# Fitting a minibinder to a DUF4365 protein

Our target was a DUF4365 domain-containing protein from Pseudomonadota. Its site combined an alanine-rich helix, acidic toward one end, with neighboring strands bearing leucine and isoleucine side chains.

Here was the target: MDALLADSDTKEAYSIAYVCAVAASAGYAVATRHHDRDSIDLTIEAGESMRLKIDIQIKATVNLDGDGTTFRYALKQKNYDDLRIETQTPRILVVLHLPPEKEHWLTILDQELTLRNCAYWVCLTGLPVNDNQTSTTIDVPASNSFNTESLIELMRKSRSGRIS

And here was our starting minibinder, 91 residues long: SETERMERIVRALEREFERLVEQAEALGMDAKARVAVRNAREIIRLVKEAIKNTNMSLEAQRRRNLFLKFLIKQFLRILRRQIRRLRAAKQ

Computed backbone of the complex, before any changes:
Amino acid sequence: MDALLADSDTKEAYSIAYVCAVAASAGYAVATRHHDRDSIDLTIEAGESMRLKIDIQIKATVNLDGDGTTFRYALKQKNYDDLRIETQTPRILVVLHLPPEKEHWLTILDQELTLRNCAYWVCLTGLPVNDNQTSTTIDVPASNSFNTESLIELMRKSRSGRIS
Amino acid sequence: SETERMERIVRALEREFERLVEQAEALGMDAKARVAVRNAREIIRLVKEAIKNTNMSLEAQRRRNLFLKFLIKQFLRILRRQIRRLRAAKQ
């Protein structure tokens, strides 16, 4: 019983730590958001003026089903309804895909530290409202790896006002 | 050195962990709080061993250490969340 709750907290910890480490590696500041109703976990800000921002909702899952090109992810309806709305600060979803075996999540060896498997991002802005009550399945492109390089590109696009 | 800097950071985080454990004990830990304590303790132990490895470039060490620092912080945040829950229950 308590193991399931501990696994959920652990997945949360790894995913947030990964996003924070990526942001720090890119030279950006991170502000943690703890608003129950906003569906946003973090804001990443350009370090100098703090004028460029991206809001990020973070999810971690052991189940990310896909066809090699696109993953399908069941997003809670509240989060879909929040993230589809256009806002002044661009918003994205980041999903950390973990292997099913907890012992494979973080590997620390002499020469490397590995968090398996990969994180992906998607922007849901402008997607249609629907009548779903519990969840909406969204498409997450497998090409949208979330890492230092892609975050720098996302921030560059945020500067121009267009993420996609 | 980078290792000495990181060891100081981890020691400070470990002291904060110990303070949080004392607070949780004073409030009366339940099963969820005990799991949060166990997880944070295990992560700190693992990090203390990992940061001793200098068989990589300084840049790689710094990147590893950034992730490990944030990892400890997230487990401490989860523990603080449990403490807030325990306090609210005692109101």
């Amino acid at each position: 019983m308590d193991a399931l709750l501990a696994d959920s907290d652990t997945k949360e910890a790894y995913s947030i730590a990964y996003v924070c480490a990526v942001a720090a590696s890119a030279g950006y500041a991170v502000a943690t958001r703890h608003h129950d109703r906003d569906s946003i976990d973090l804001t990443i800000e350009a370090g100098e003026s703090m004028r460029l921002k991206i809001d990020i909702q973070i999810k971690a899952t052991v189940n990310l089903d896909g066809d090699g090109t696109t993953f399908r992810y069941a997003l809670k309806q509240k989060n879909y309804d929040d993230l589809r709305i256009e806002t002044q600060t661009p918003r994205i979803l980041v999903v950390l895909h973990l292997p099913p075996e907890k012992e494979h999540w973080l590997t620390i060896l002499d020469q490397e530290l590995t968090l398996r498997n990969c994180a992906y991002w998607v922007c849901l802005t402008g997607l249609p409202v629907n009548d779903n009550q519990t969840s909406t399945t969204i498409d997450v492109p497998a090409s949208n790896s979330f890492n230092t390089e892609s975050l720098i590109e996302l921030m560059r696009k945020s500067r121009s006002g267009r993420i996609s | 050195s980078e290792t000495e800097r990181m060891e100081r950071i981890v020691r400070a985080l470990e002291r904060e962990f110990e303070r949080l454990v004392e607070q949780a004990e004073a409030l009366g830990m339940d099963a969820k709080a005990r799991v949060a304590v166990r997880n944070a303790r295990e992560i700190i132990r693992l990090v203390k061993e990992a940061i001793k490895n200098t068989n990589m470039s300084l840049e790689a060490q710094r990147r590893r250490n950034l992730f490990l620092k944030f990892l400890i912080k997230q487990f401490l945040r989860i523990l603080r969340r449990q403490i807030r829950r325990l306090r609210a229950a005692k109101q």

The binder laid its third helix along the target's helix, while its second helix and the following loop reached the strands. Every structure and outcome here was computed, and none was measured.

## 1. Candidate L66E with R77Y

The L66E and R77Y variant was predicted to bind far less strongly than the start. In the binder's third helix, Leu66 had rested on target Ala24, and Arg77 had formed a salt bridge with target Glu12. The variant could not be placed reliably, and we could not separate the two effects.

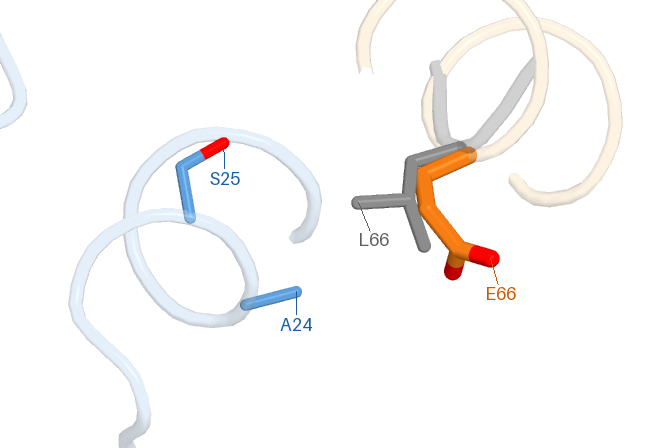
L66E overlaid on the earlier pose near target Ala24 and Ser25, with the old side chain gray, the new one orange and target residues blue. Dashes in these pictures mark polar contacts in a single prediction; the text follows the consensus of the predictions, so the two can differ.

## 2. Candidate R77E

R77E, compared with the start, produced looser predicted binding. Its pose was uncertain, but putting a negative charge where arginine had paired with target Glu12 plausibly turned attraction into repulsion.

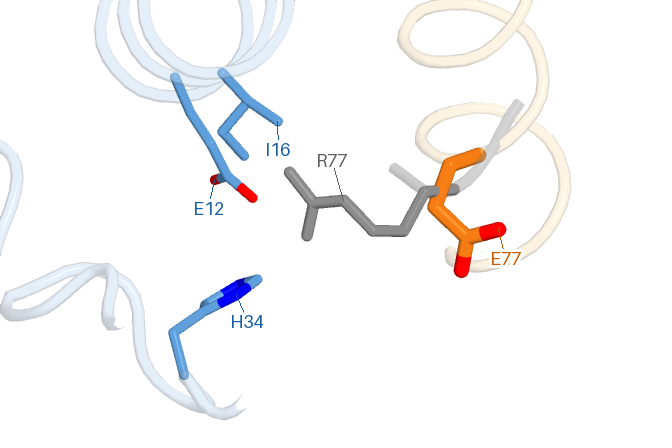
R77E with target Glu12, Ile16 and His34.

## 3. Candidate R41K with F70Q

Modelling R41K with F70Q suggested much poorer binding. Binder Arg41, in the second helix, had no consistent partner, whereas Phe70 had covered target Ala17, Cys20, Ala21 and Ala24. Polar glutamine might suit that nonpolar patch badly, though with two substitutions and no dependable pose, this remained an inference.

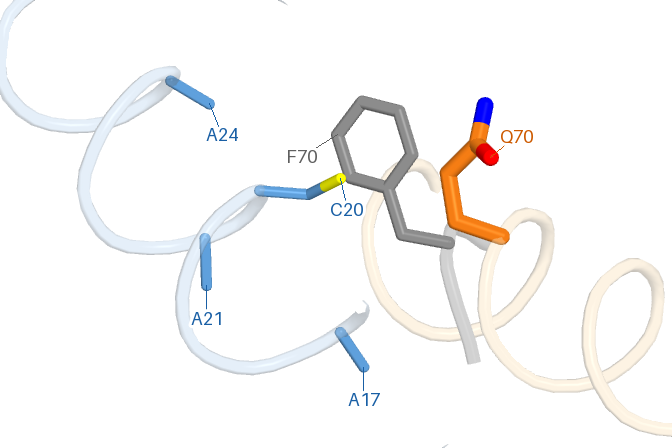
F70Q with target Ala17, Cys20, Ala21 and Ala24.

## 4. Candidate Q74W

The Q74W variant was, by prediction, a far worse binder than the start. Binder Gln74 had sat against Ala13, Ile16 and Ala17 of the target helix. No trustworthy pose emerged, perhaps because tryptophan was too bulky to fit between the helices.

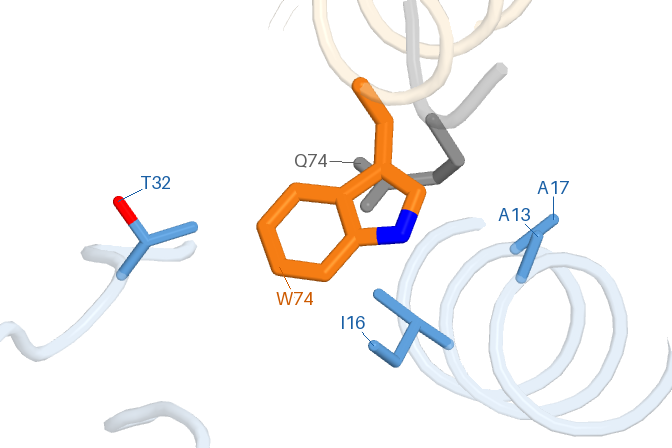
Q74W with target Ala13, Ile16 and Ala17.

## 5. Candidate A24L with Q74A

The binder with A24L and Q74A was a much stronger predicted hit than the start. Binder position 24, in the first helix, made no lasting target contact before or after. Ala74 kept target Ala13 and Ile16 but gave up Ala17. Binder Arg77 traded target Glu12 for Ile16 and Asp41, and binder Asn53 gained a hydrogen bond to target Asp110.

A smaller side chain may have let the helices settle together, though Leu24 could have contributed indirectly. Both substitutions were carried forward.

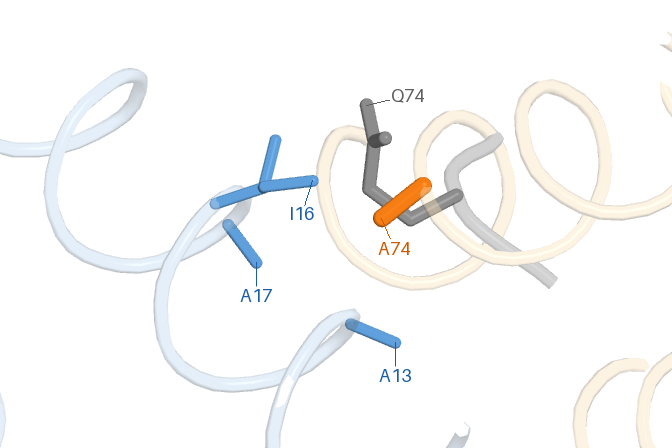
Q74A with target Ala13, Ile16 and Ala17.

## 6. Candidate R64W

R64W seemed to diminish predicted affinity sharply against the new best design. Binder Arg64 had leaned on target Leu113, and tryptophan reached Ile108 and Glu112 as well. Other contacts appeared too, but binder Asn53 lost its entire hold on target Asp110. The extra packing may have come at the expense of the loop's hydrogen bonds.

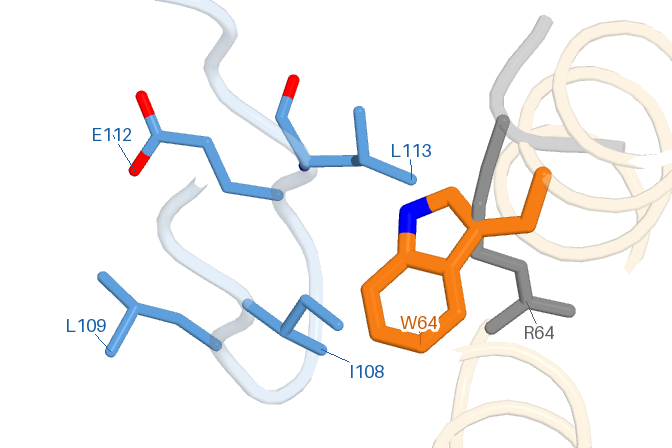
R64W with target Ile108, Glu112 and Leu113.

## 7. Candidate I78Y

The I78Y variant was expected to bind far less strongly. Tyrosine touched target Asp9, as isoleucine had. Binder Arg77 regained its salt bridge to target Glu12, but binder Arg81 lost its bridge to Asp9, possibly because the large ring crowded that pairing.

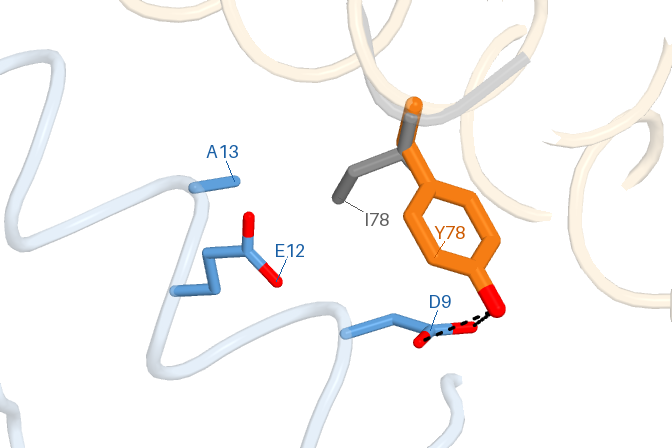
I78Y with target Asp9, Glu12 and Ala13.

## 8. Candidate R38L with R81G

R38L with R81G, compared with the best design so far, produced much looser modelled binding. Both arginines had made salt bridges, Arg38 to target Asp2 and Arg81 to target Asp9 and Glu12. The variant had no reliable pose. Losing either charge could have mattered, and glycine also tends to destabilize helices.

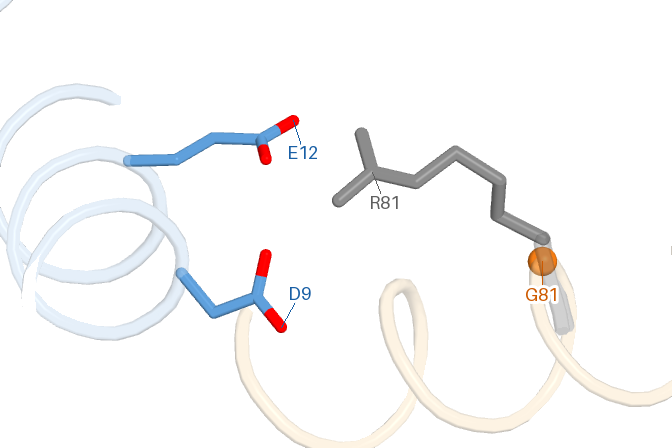
R81G with target Asp9 and Glu12.

## 9. Candidate R84E

Modelling R84E suggested poorer binding. Binder Arg84, late in the third helix, had only grazed target His34. Glutamate found no stable partner, and binder Arg77 lost its bonds to target Asp41. Added negative charge may have been unwelcome near this acidic region.

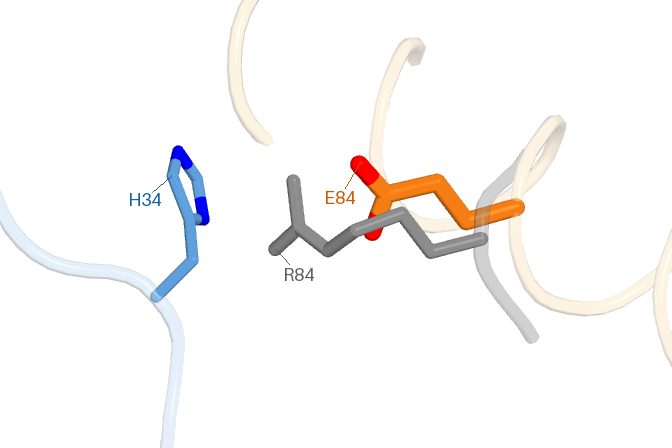
R84E with target His34.

## 10. Candidate R77Y

The R77Y variant was predicted to be a better binder than the best design so far, and it was kept. Tyrosine gave up arginine's bonds to target Asp41 but stayed against Ile16, a plausible partner for an aromatic ring. Binder Ile78 picked up target Ala13 as binder Leu71 left it.

We met this substitution in the first candidate, paired with L66E in a different background. That pair's result had told us little about tyrosine alone.

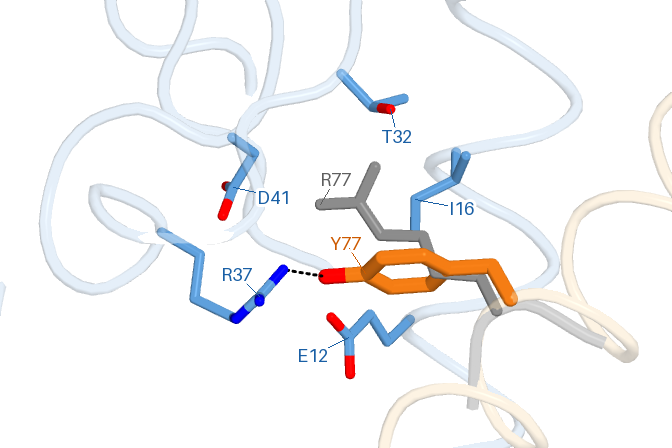
R77Y with target Glu12, Ile16 and Asp41.

## 11. Candidate R64K with F67L

With R64K and F67L, the binder was a weaker predicted hit. Lysine preserved the contact with target Leu113. Binder Phe67 had spanned the target's helix and strands, whereas leucine kept Leu113 and Leu115 but lost Ala17, Tyr18 and Leu106. That shorter reach offered an explanation, although neither substitution was tested alone.

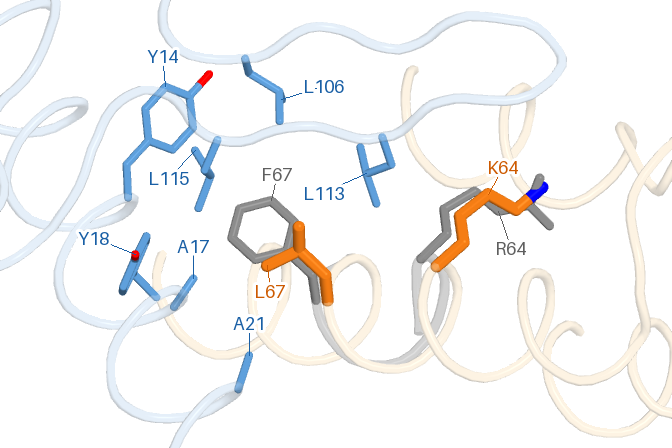
F67L and R64K with target Ala17, Tyr18, Leu106, Leu113 and Leu115.

## 12. Candidate R64A

R64A seemed to reduce computed affinity greatly. Alanine still touched target Leu113, but binder Leu68 no longer did, and binder Asn55 lost its backbone hydrogen bond to target Gln111. Despite some new contacts elsewhere, the result suggested that arginine helped seat the neighboring helix and loop, as neither alanine nor tryptophan could.

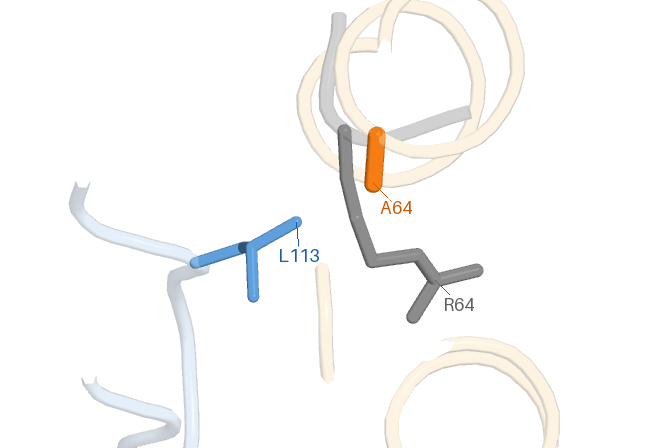
R64A with target Leu113.

## 13. Candidate N55D

The N55D variant was predicted to bind less strongly. In the binder's loop, Asn55 had bonded to target Gln111 through its backbone, and aspartate also made a hydrogen bond there. The contacts did not explain the decline, though repulsion from nearby target Asp110 was possible.

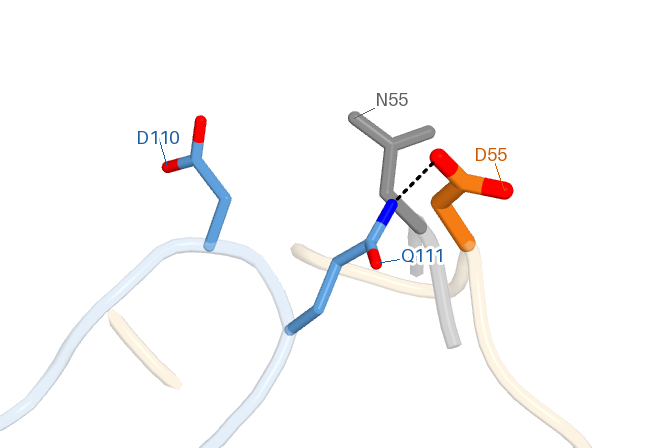
N55D with target Asp110 and Gln111.

## 14. Candidate F75H

F75H, compared with the best design so far, produced tighter predicted binding and was carried forward. Binder Phe75 had touched target Thr10, Ala13 and Tyr14. Histidine kept only Ala13, which binder Leu71 also regained. A smaller, more polar ring may have fitted more comfortably, but the contacts alone did not account for the gain.

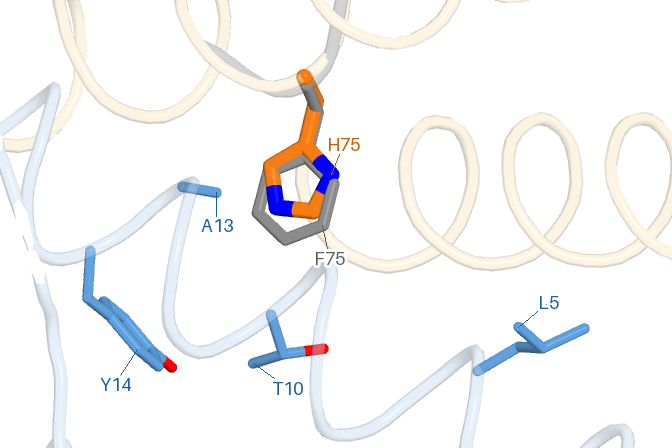
F75H with target Thr10, Ala13 and Tyr14.

## 15. Candidate I78V

Modelling I78V suggested far poorer binding. Valine, just one carbon smaller, retained target Asp9 but no longer reached Ala13. Taken with the earlier tyrosine, this pointed to a narrow size preference at binder position 78.

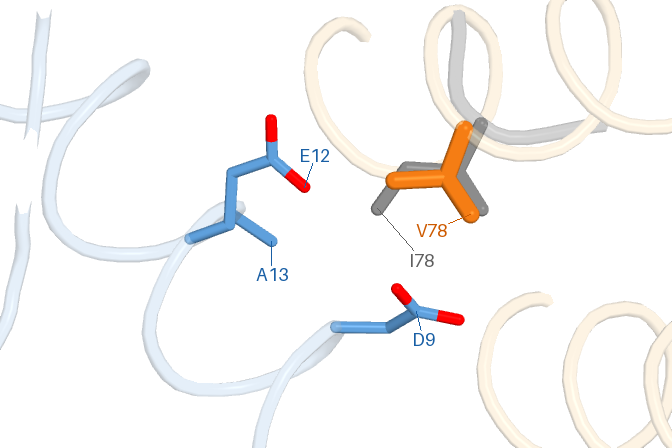
I78V with target Asp9, Glu12 and Ala13.

## 16. Candidate L66S with R84Q

The L66S and R84Q variant was computed to be a far worse binder than the best design so far. Binder Leu66 had covered target Ala21 and Ala24, while serine merely brushed Ala24. Binder Gln84 lost arginine's faint contact with target His34, and binder Phe67 lost target Tyr18. Reduced nonpolar packing seemed the likelier cause, but position 66 was never changed alone.

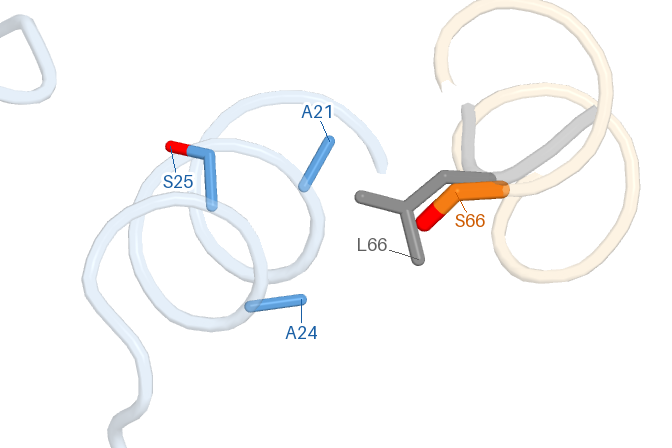
L66S with target Ala21, Ala24 and Ser25.

## The overall best design

Candidate 14, carrying A24L, Q74A, F75H and R77Y, was the overall best. It had a confidently modelled interface and far better predicted binding than the start.

Its sequence was: SETERMERIVRALEREFERLVEQLEALGMDAKARVAVRNAREIIRLVKEAIKNTNMSLEAQRRRNLFLKFLIKAHLYILRRQIRRLRAAKQ

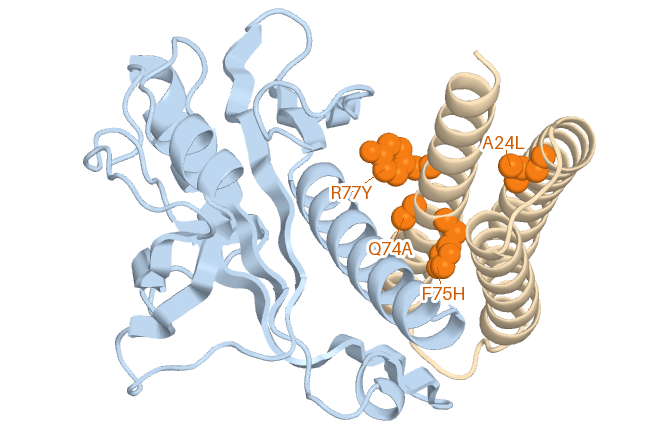
The final complex, with the target pale blue, the binder pale orange and the side chains changed by A24L, Q74A, F75H and R77Y as orange spheres.

So what did this target want? The predictions favored a nonpolar face on the binder's third helix, with Leu66, Phe70 and Leu71 over the target's alanines and Phe67 reaching across to its strands. Further along, they favored a small residue at 74, histidine at 75, tyrosine at 77 and isoleucine at 78. The evidence for Leu66, Phe67, Phe70 and Ala74 came from paired substitutions, and Leu71 was never varied.

Around that core, the predictions favored keeping binder Arg64 on target Leu113, binder Arg81 beside target Asp9 and Glu12, and the loop's Asn53 and Asn55 bonded to target Asp110 and Gln111. They argued against acidic side chains at binder positions 55, 77 and 84, large aromatic rings at 64, 74 and 78, and trimming Arg64 to alanine or Ile78 to valine.